# Tuning an antibody Fv against a bacterial ThiamineS protein

The starting design is an antibody Fv modelled with both chains resting on its target, a bacterial ThiamineS protein.

Starting design: VH: EVKLVESGGGLVQPGGSLKLSCATSGFTDRPSNMYWVRQNSEKRLEWVAFIEAEEDLKFYADIVKGRFTISRDNAKNTLYLQMSRLKSEDTAMYYCTRELLGEDPKGGGSLTLHDWGQGTLVTVSA VL: DIQMTQTTSSLSASLGDRVTISCRASQDVNNLINWYQQKPDGTVKLLIFYNDELASGVPSRFSGSGSGTDYSLTISNLEQEDIATYFCQQSMLLHTTFGGGTKLEIL

Target: MDVLIPTPLHSYTGSPRVQAHGETLSGLLDDLDRQFPGIRFRIVDEQNRMRPNMRCFVNNAAVFDLGLPLKESDEVVIVQALSGG

Every structure and binding effect here is computed rather than measured. H: and L: mark the binder's heavy and light chains, unprefixed residues are the target's, and numbering is sequential along each chain.

CDR-H2 covers L4, P6, T7 and V77, while CDR-H1 reaches Q80 and L82. CDR-H3 meets R55, F57 and L82. CDR-L3 lies along the N60–A62 loop, and CDR-L1 touches F64.

## CDR-L3 and the T7–P8 helix

True or false: H:G107E/L:L93P is predicted to outperform the starting design.

Prediction: False, it would fall far behind. Originally the H:G107 backbone hydrogen-bonds to R55 and L:L93 rests against N60 and A61. The mutant cannot be placed reliably. Proline may distort CDR-L3, though losing the flexible glycine could also matter.

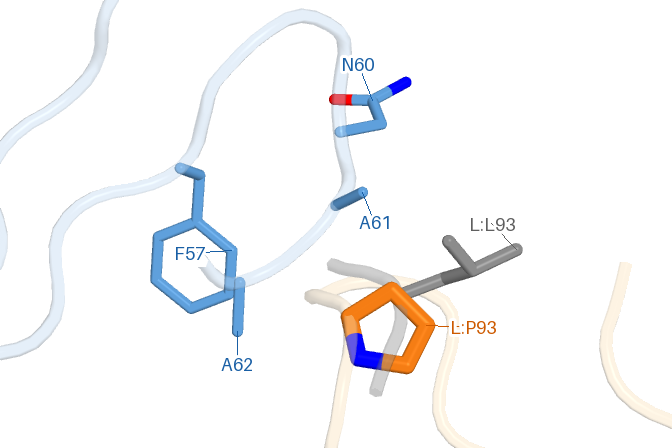
L:L93P is shown with the old side chain gray, the new one orange, and target residues F57, N60, A61 and A62 blue. Only one of the repeated predictions is pictured each time, with dashes for its possible hydrogen bonds; the text counts only contacts that most of the models share.

Suppose you might order H:A53F/L:S91D. Is it expected to bind better or worse than the starting design?

Prediction: Better; computed binding improves. H:A53 has no steady contact, whereas phenylalanine reaches T7 and P8, plausibly burying the proline ring. L:D91 loses the serine's backbone hydrogen bond and only grazes R55. Elsewhere, H:D56 gains packing against P16 and H:L100 against L82 and G84, while H:S110 loses it at R55 and H:L111 at F57. Neither change is isolated, and both carry forward as the current lead.

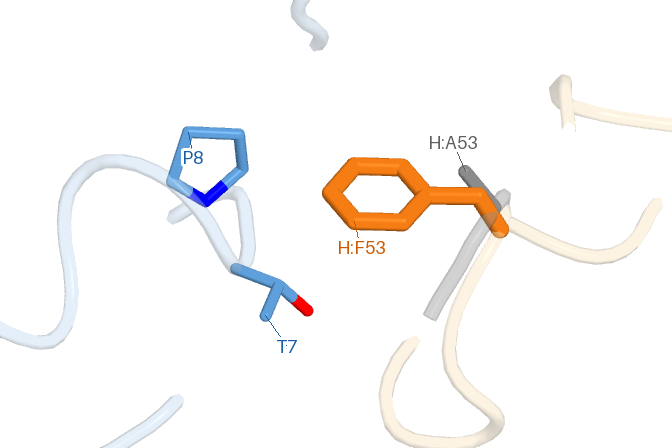
H:A53F is shown with target T7 and P8.

Would H:E103V/L:L94Y make the current lead a stronger or weaker predicted binder?

Prediction: Much weaker. In the lead, H:E103 hydrogen-bonds to S83, and L:L94 nestles against F57 and N60 while its backbone bonds to N60. No dependable pose emerges for the mutant. Tyrosine may be too bulky, and valine's side chain cannot hydrogen-bond.

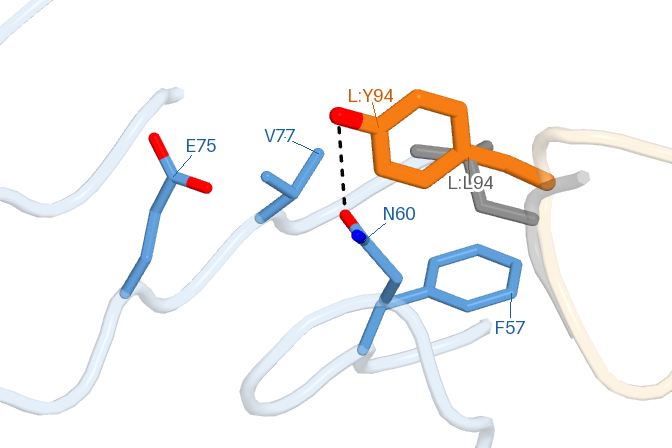
L:L94Y is shown with target F57, N60, E75 and V77.

## The P52–F64 stretch and CDR-H2

True or false: H:G107R/L:N30R is expected to beat the current lead.

Prediction: False, it would underperform. H:G107 brushes P52 and L:N30 brushes F64, but neither arginine finds a steady partner. H:F53 gains L82, yet H:L100 leaves it, and H:L101 loses its backbone hydrogen bonds to L82 and G84. This suggests a disturbance spreading through CDR-H3.

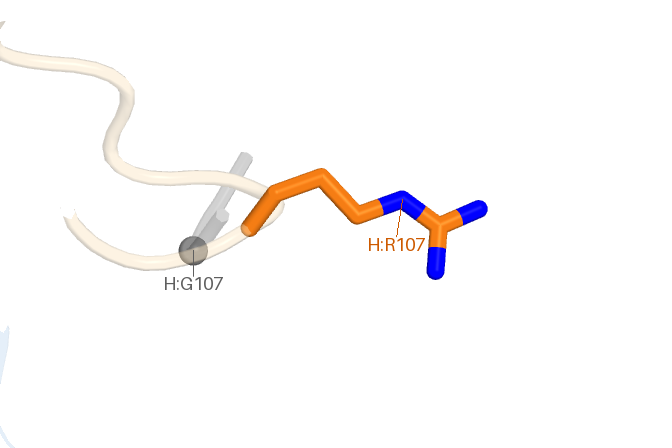
H:G107R is shown with the old binder laid onto the new pose and no target residue near enough to draw.

Before ordering H:S32G/L:L94D, should you expect better or worse binding than the current lead's?

Prediction: Far worse; modelled binding drops sharply. H:S32 only skims L82, whereas L:L94 packs against F57 and N60. The mutant has no trustworthy placement. Aspartate probably suits the aromatic F57 poorly, although the glycine may contribute.

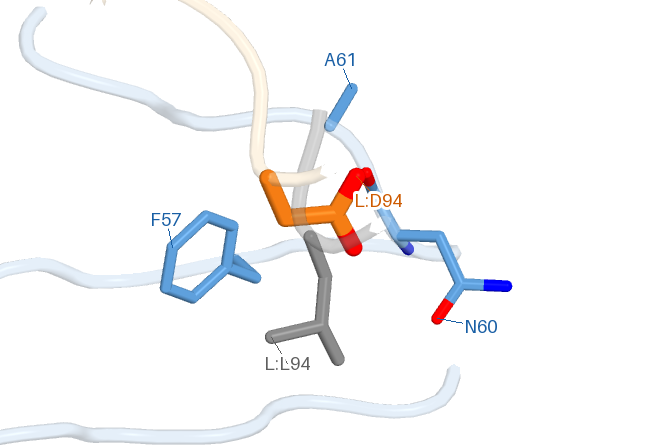
L:L94D is shown with target F57, N60 and A61.

With H:E52Y/L:L93I, is predicted binding stronger or weaker?

Prediction: Far weaker than the current lead's. H:E52 lies against P6 and T7, hydrogen-bonding to both the backbone and side chain of T7, while L:L93 covers N60 and A61. The mutant's pose is unresolved. Tyrosine is unlikely to reproduce the carboxylate's bonds, and beta-branched isoleucine may crowd CDR-L3.

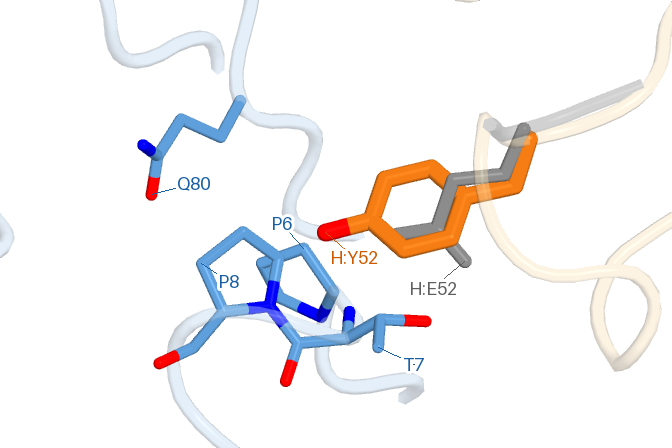
H:E52Y is laid onto the earlier design's pose, with target P6, T7, P8 and Q80.

True or false: L:M92W/L:L94Q should surpass the current lead in computed binding.

Prediction: False, it would do far worse. In the lead, L:M92 and L:L94 pair their backbones with A62 and N60, respectively. The mutant settles into no convincing position. Polar glutamine may replace leucine poorly beside F57, or tryptophan may not fit.

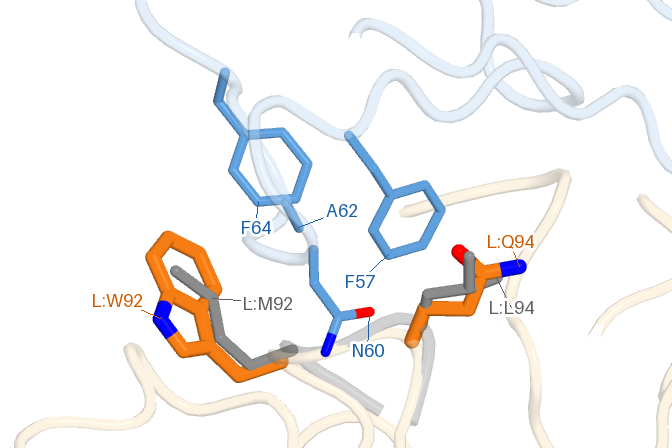
L:M92W/L:L94Q is shown with target F57, N60, A62 and F64.

## The heavy chain and the target's tail

Considering an order for H:R30S/H:L100H, would you predict better or worse binding than the current lead's?

Prediction: Worse; expected binding drops. H:R30's glancing contact with L82 becomes serine's equally faint touch on S83 and G84. H:H100 keeps G84 and hydrogen-bonds to its backbone, but gives up leucine's packing against L82. H:L101 also loses its bond to L82, H:F53 leaves T7, and H:D56 trades P16 for a hydrogen bond to T7. The new polar contacts apparently cannot compensate.

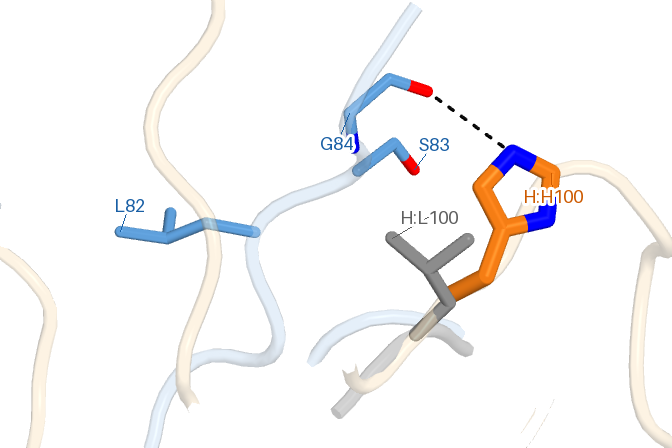
H:L100H is shown with target L82, S83 and G84.

Would you expect H:R98L/H:G109E to strengthen or weaken the current lead's binding?

Prediction: Weaken it greatly. Leucine loses H:R98's faint contact with L82, while H:E109 keeps glycine's backbone bond to R55. Packing disappears between H:F53 and T7, H:D56 and P16, and H:L100 and L82. H:R98, at the base of CDR-H3, may support the loop's shape, though the added glutamate could share the blame.

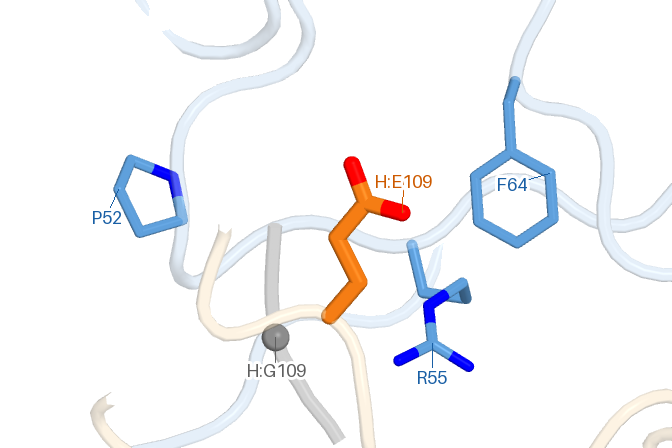
H:G109E is shown with target P52, R55 and F64.

True or false: H:N33S/H:E52Q is predicted to outdo the current lead.

Prediction: False, it would fall short. The shorter serine loses H:N33's hydrogen bond to the Q80 backbone. H:Q52 bonds to that backbone and rests on V79, abandoning glutamate's hold on P6 and T7. H:L101 gains packing against S83 but loses its bond to G84, and H:E103 loses its bond to S83. One polar anchor seems a poor exchange for two.

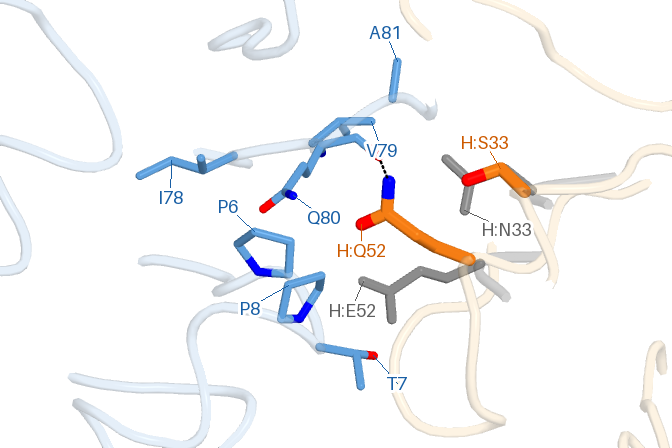
H:N33S/H:E52Q is shown with target P6–P8 and I78–A81.

## The central loops

If you ordered H:G109S/L:L94P, should you expect better or worse binding than the current lead's?

Prediction: Far worse. In the lead, the backbones of H:G109 and L:L94 bond to R55 and N60, respectively, but the mutant yields no reliable arrangement. Proline lacks a backbone NH and could break the pairing with N60. Tyrosine, aspartate and glutamine fare similarly here, suggesting that leucine's fit matters, though each comes with a second change.

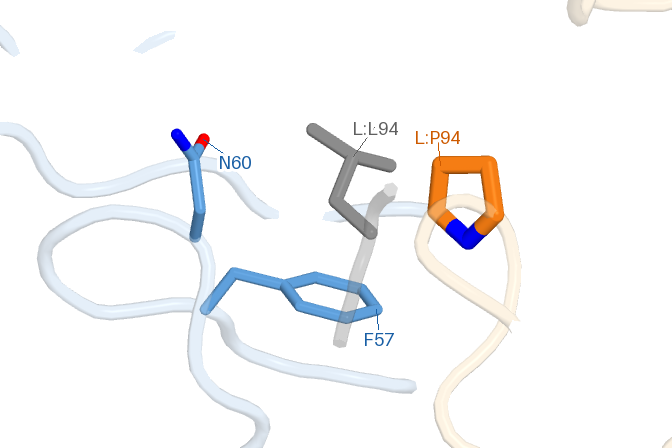
L:L94P is shown with target F57 and N60.

Is H:E54N/H:R98E a stronger or weaker modelled binder than the current lead?

Prediction: Much weaker. H:N54 keeps glutamate's packing against T7 and adds a hydrogen bond, while H:E98 loses arginine's light touch on L82. H:F53 gains L82, but H:L100 leaves it and H:L101 loses both backbone bonds to the tail. As with H:R98L, removing arginine may unsettle CDR-H3.

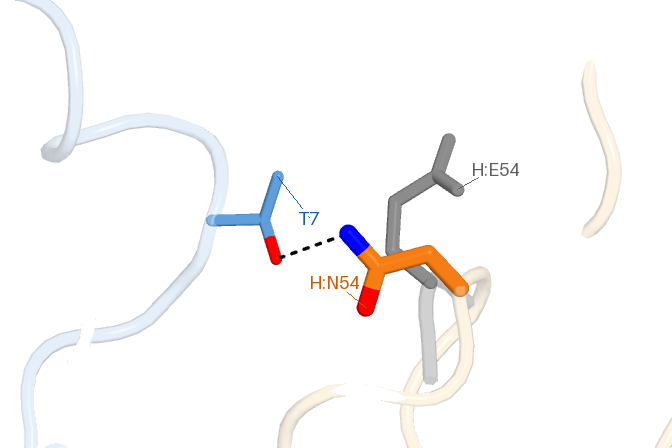
H:E54N is shown with target T7.

True or false: H:N33G/H:S110T would improve on the current lead's predicted binding.

Prediction: False, it would do worse. Glycine removes H:N33's bond to Q80, while position H:110 grazes R55 as either serine or threonine. H:S32 gains packing against L82. The missing asparagine is the likelier cause, consistent with the mutant containing H:N33S.

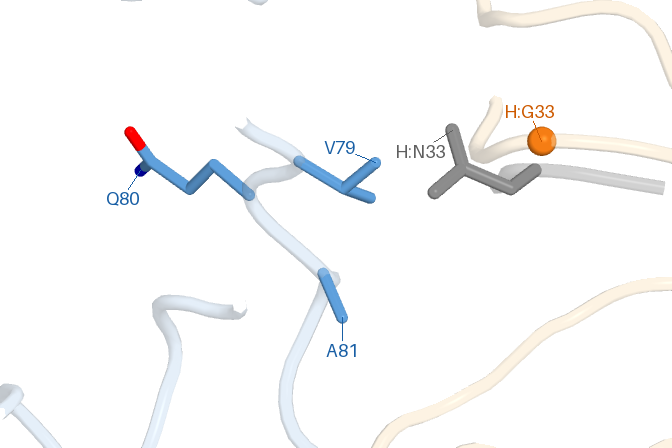
H:N33G is shown with target V79, Q80 and A81.

## The edges of the interface

You are weighing an order for H:F50L/H:G108P. Is its computed binding better or worse than the current lead's?

Prediction: Worse. Leucine loses H:F50's slight contact with V79, and proline packs against F64 where H:G108 only skims P52. H:L111 regains F57, but H:F53 leaves T7, H:D56 leaves P16 and H:L100 leaves L82. A stiffer loop or the missing ring may shift the heavy chain.

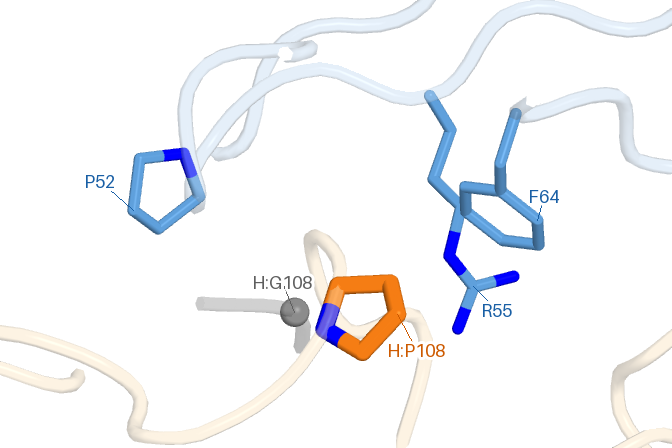
H:G108P is shown with target P52, R55 and F64.

If H:P31H/H:D56G were made, would you predict a stronger or weaker binder?

Prediction: Stronger than the current lead. Neither proline nor histidine at H:31 contacts the target steadily. H:D56 rests against H10 and P16, whereas glycine merely brushes T7, and H:F53 loses its T7 packing. These contacts do not explain the gain, though the loops may be less strained. Both changes join the current lead.

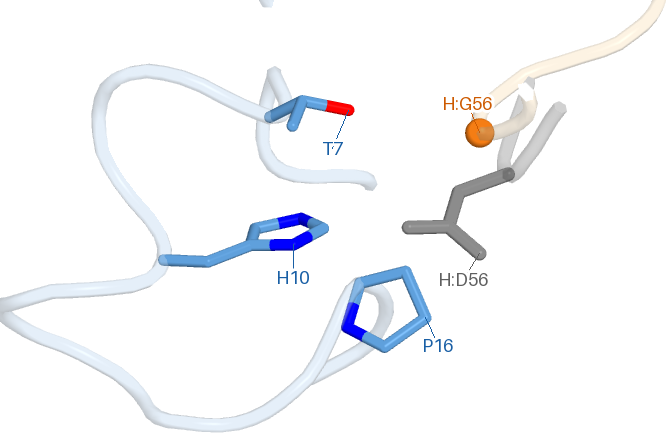
H:D56G is shown with target T7, H10 and P16.

True or false: adding H:G102N/L:M92F is expected to beat this new lead.

Prediction: False, the two would roughly tie. Position H:102 has no steady contact before or after. L:F92 keeps methionine's backbone bond to A62 and adds packing against A61 and A62, so the backbone may matter more than extra bulk. Neither change is kept.

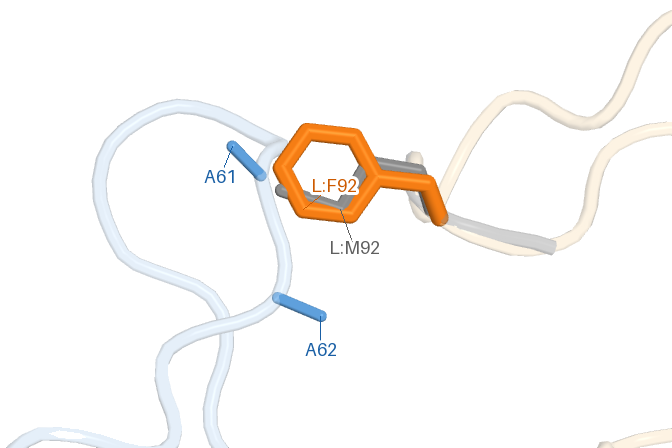
L:M92F is shown with target A61 and A62.

## The whole interface

The best design overall carries H:P31H/H:A53F/H:D56G/L:S91D. It is predicted to bind far better than the start, with moderate confidence in its modelled interface.

Final design: VH: EVKLVESGGGLVQPGGSLKLSCATSGFTDRHSNMYWVRQNSEKRLEWVAFIEFEEGLKFYADIVKGRFTISRDNAKNTLYLQMSRLKSEDTAMYYCTRELLGEDPKGGGSLTLHDWGQGTLVTVSA VL: DIQMTQTTSSLSASLGDRVTISCRASQDVNNLINWYQQKPDGTVKLLIFYNDELASGVPSRFSGSGSGTDYSLTISNLEQEDIATYFCQQDMLLHTTFGGGTKLEIL

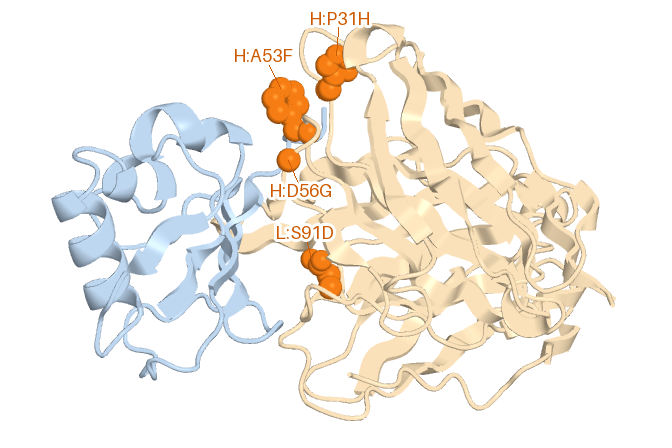
The final complex shows the target in pale blue, the binder in pale orange, and side chains differing from the start as orange spheres.

The predictions favor a binder that holds three regions, although paired changes leave individual roles inferred. At F57 and N60–A62, they favor leucines at L:93 and L:94, with backbone hydrogen bonds from L:M92, L:L94 and L:H95. Around L4–P8, they favor a carboxylate at H:52 for T7, surrounded by hydrophobic H:F53, H:L57 and H:F59. Along Q80–G84, they favor the H:N33 amide, nonpolar H:L100 and the backbone bonds of H:L101, probably supported by H:R98.

They argue against proline at L:93 or L:94, aromatic or polar replacements for L:L94, shortening H:N33, replacing H:E52 or H:R98, and long charged side chains at H:107. A new contact appears to be worth little if it loosens the hold on the target's tail.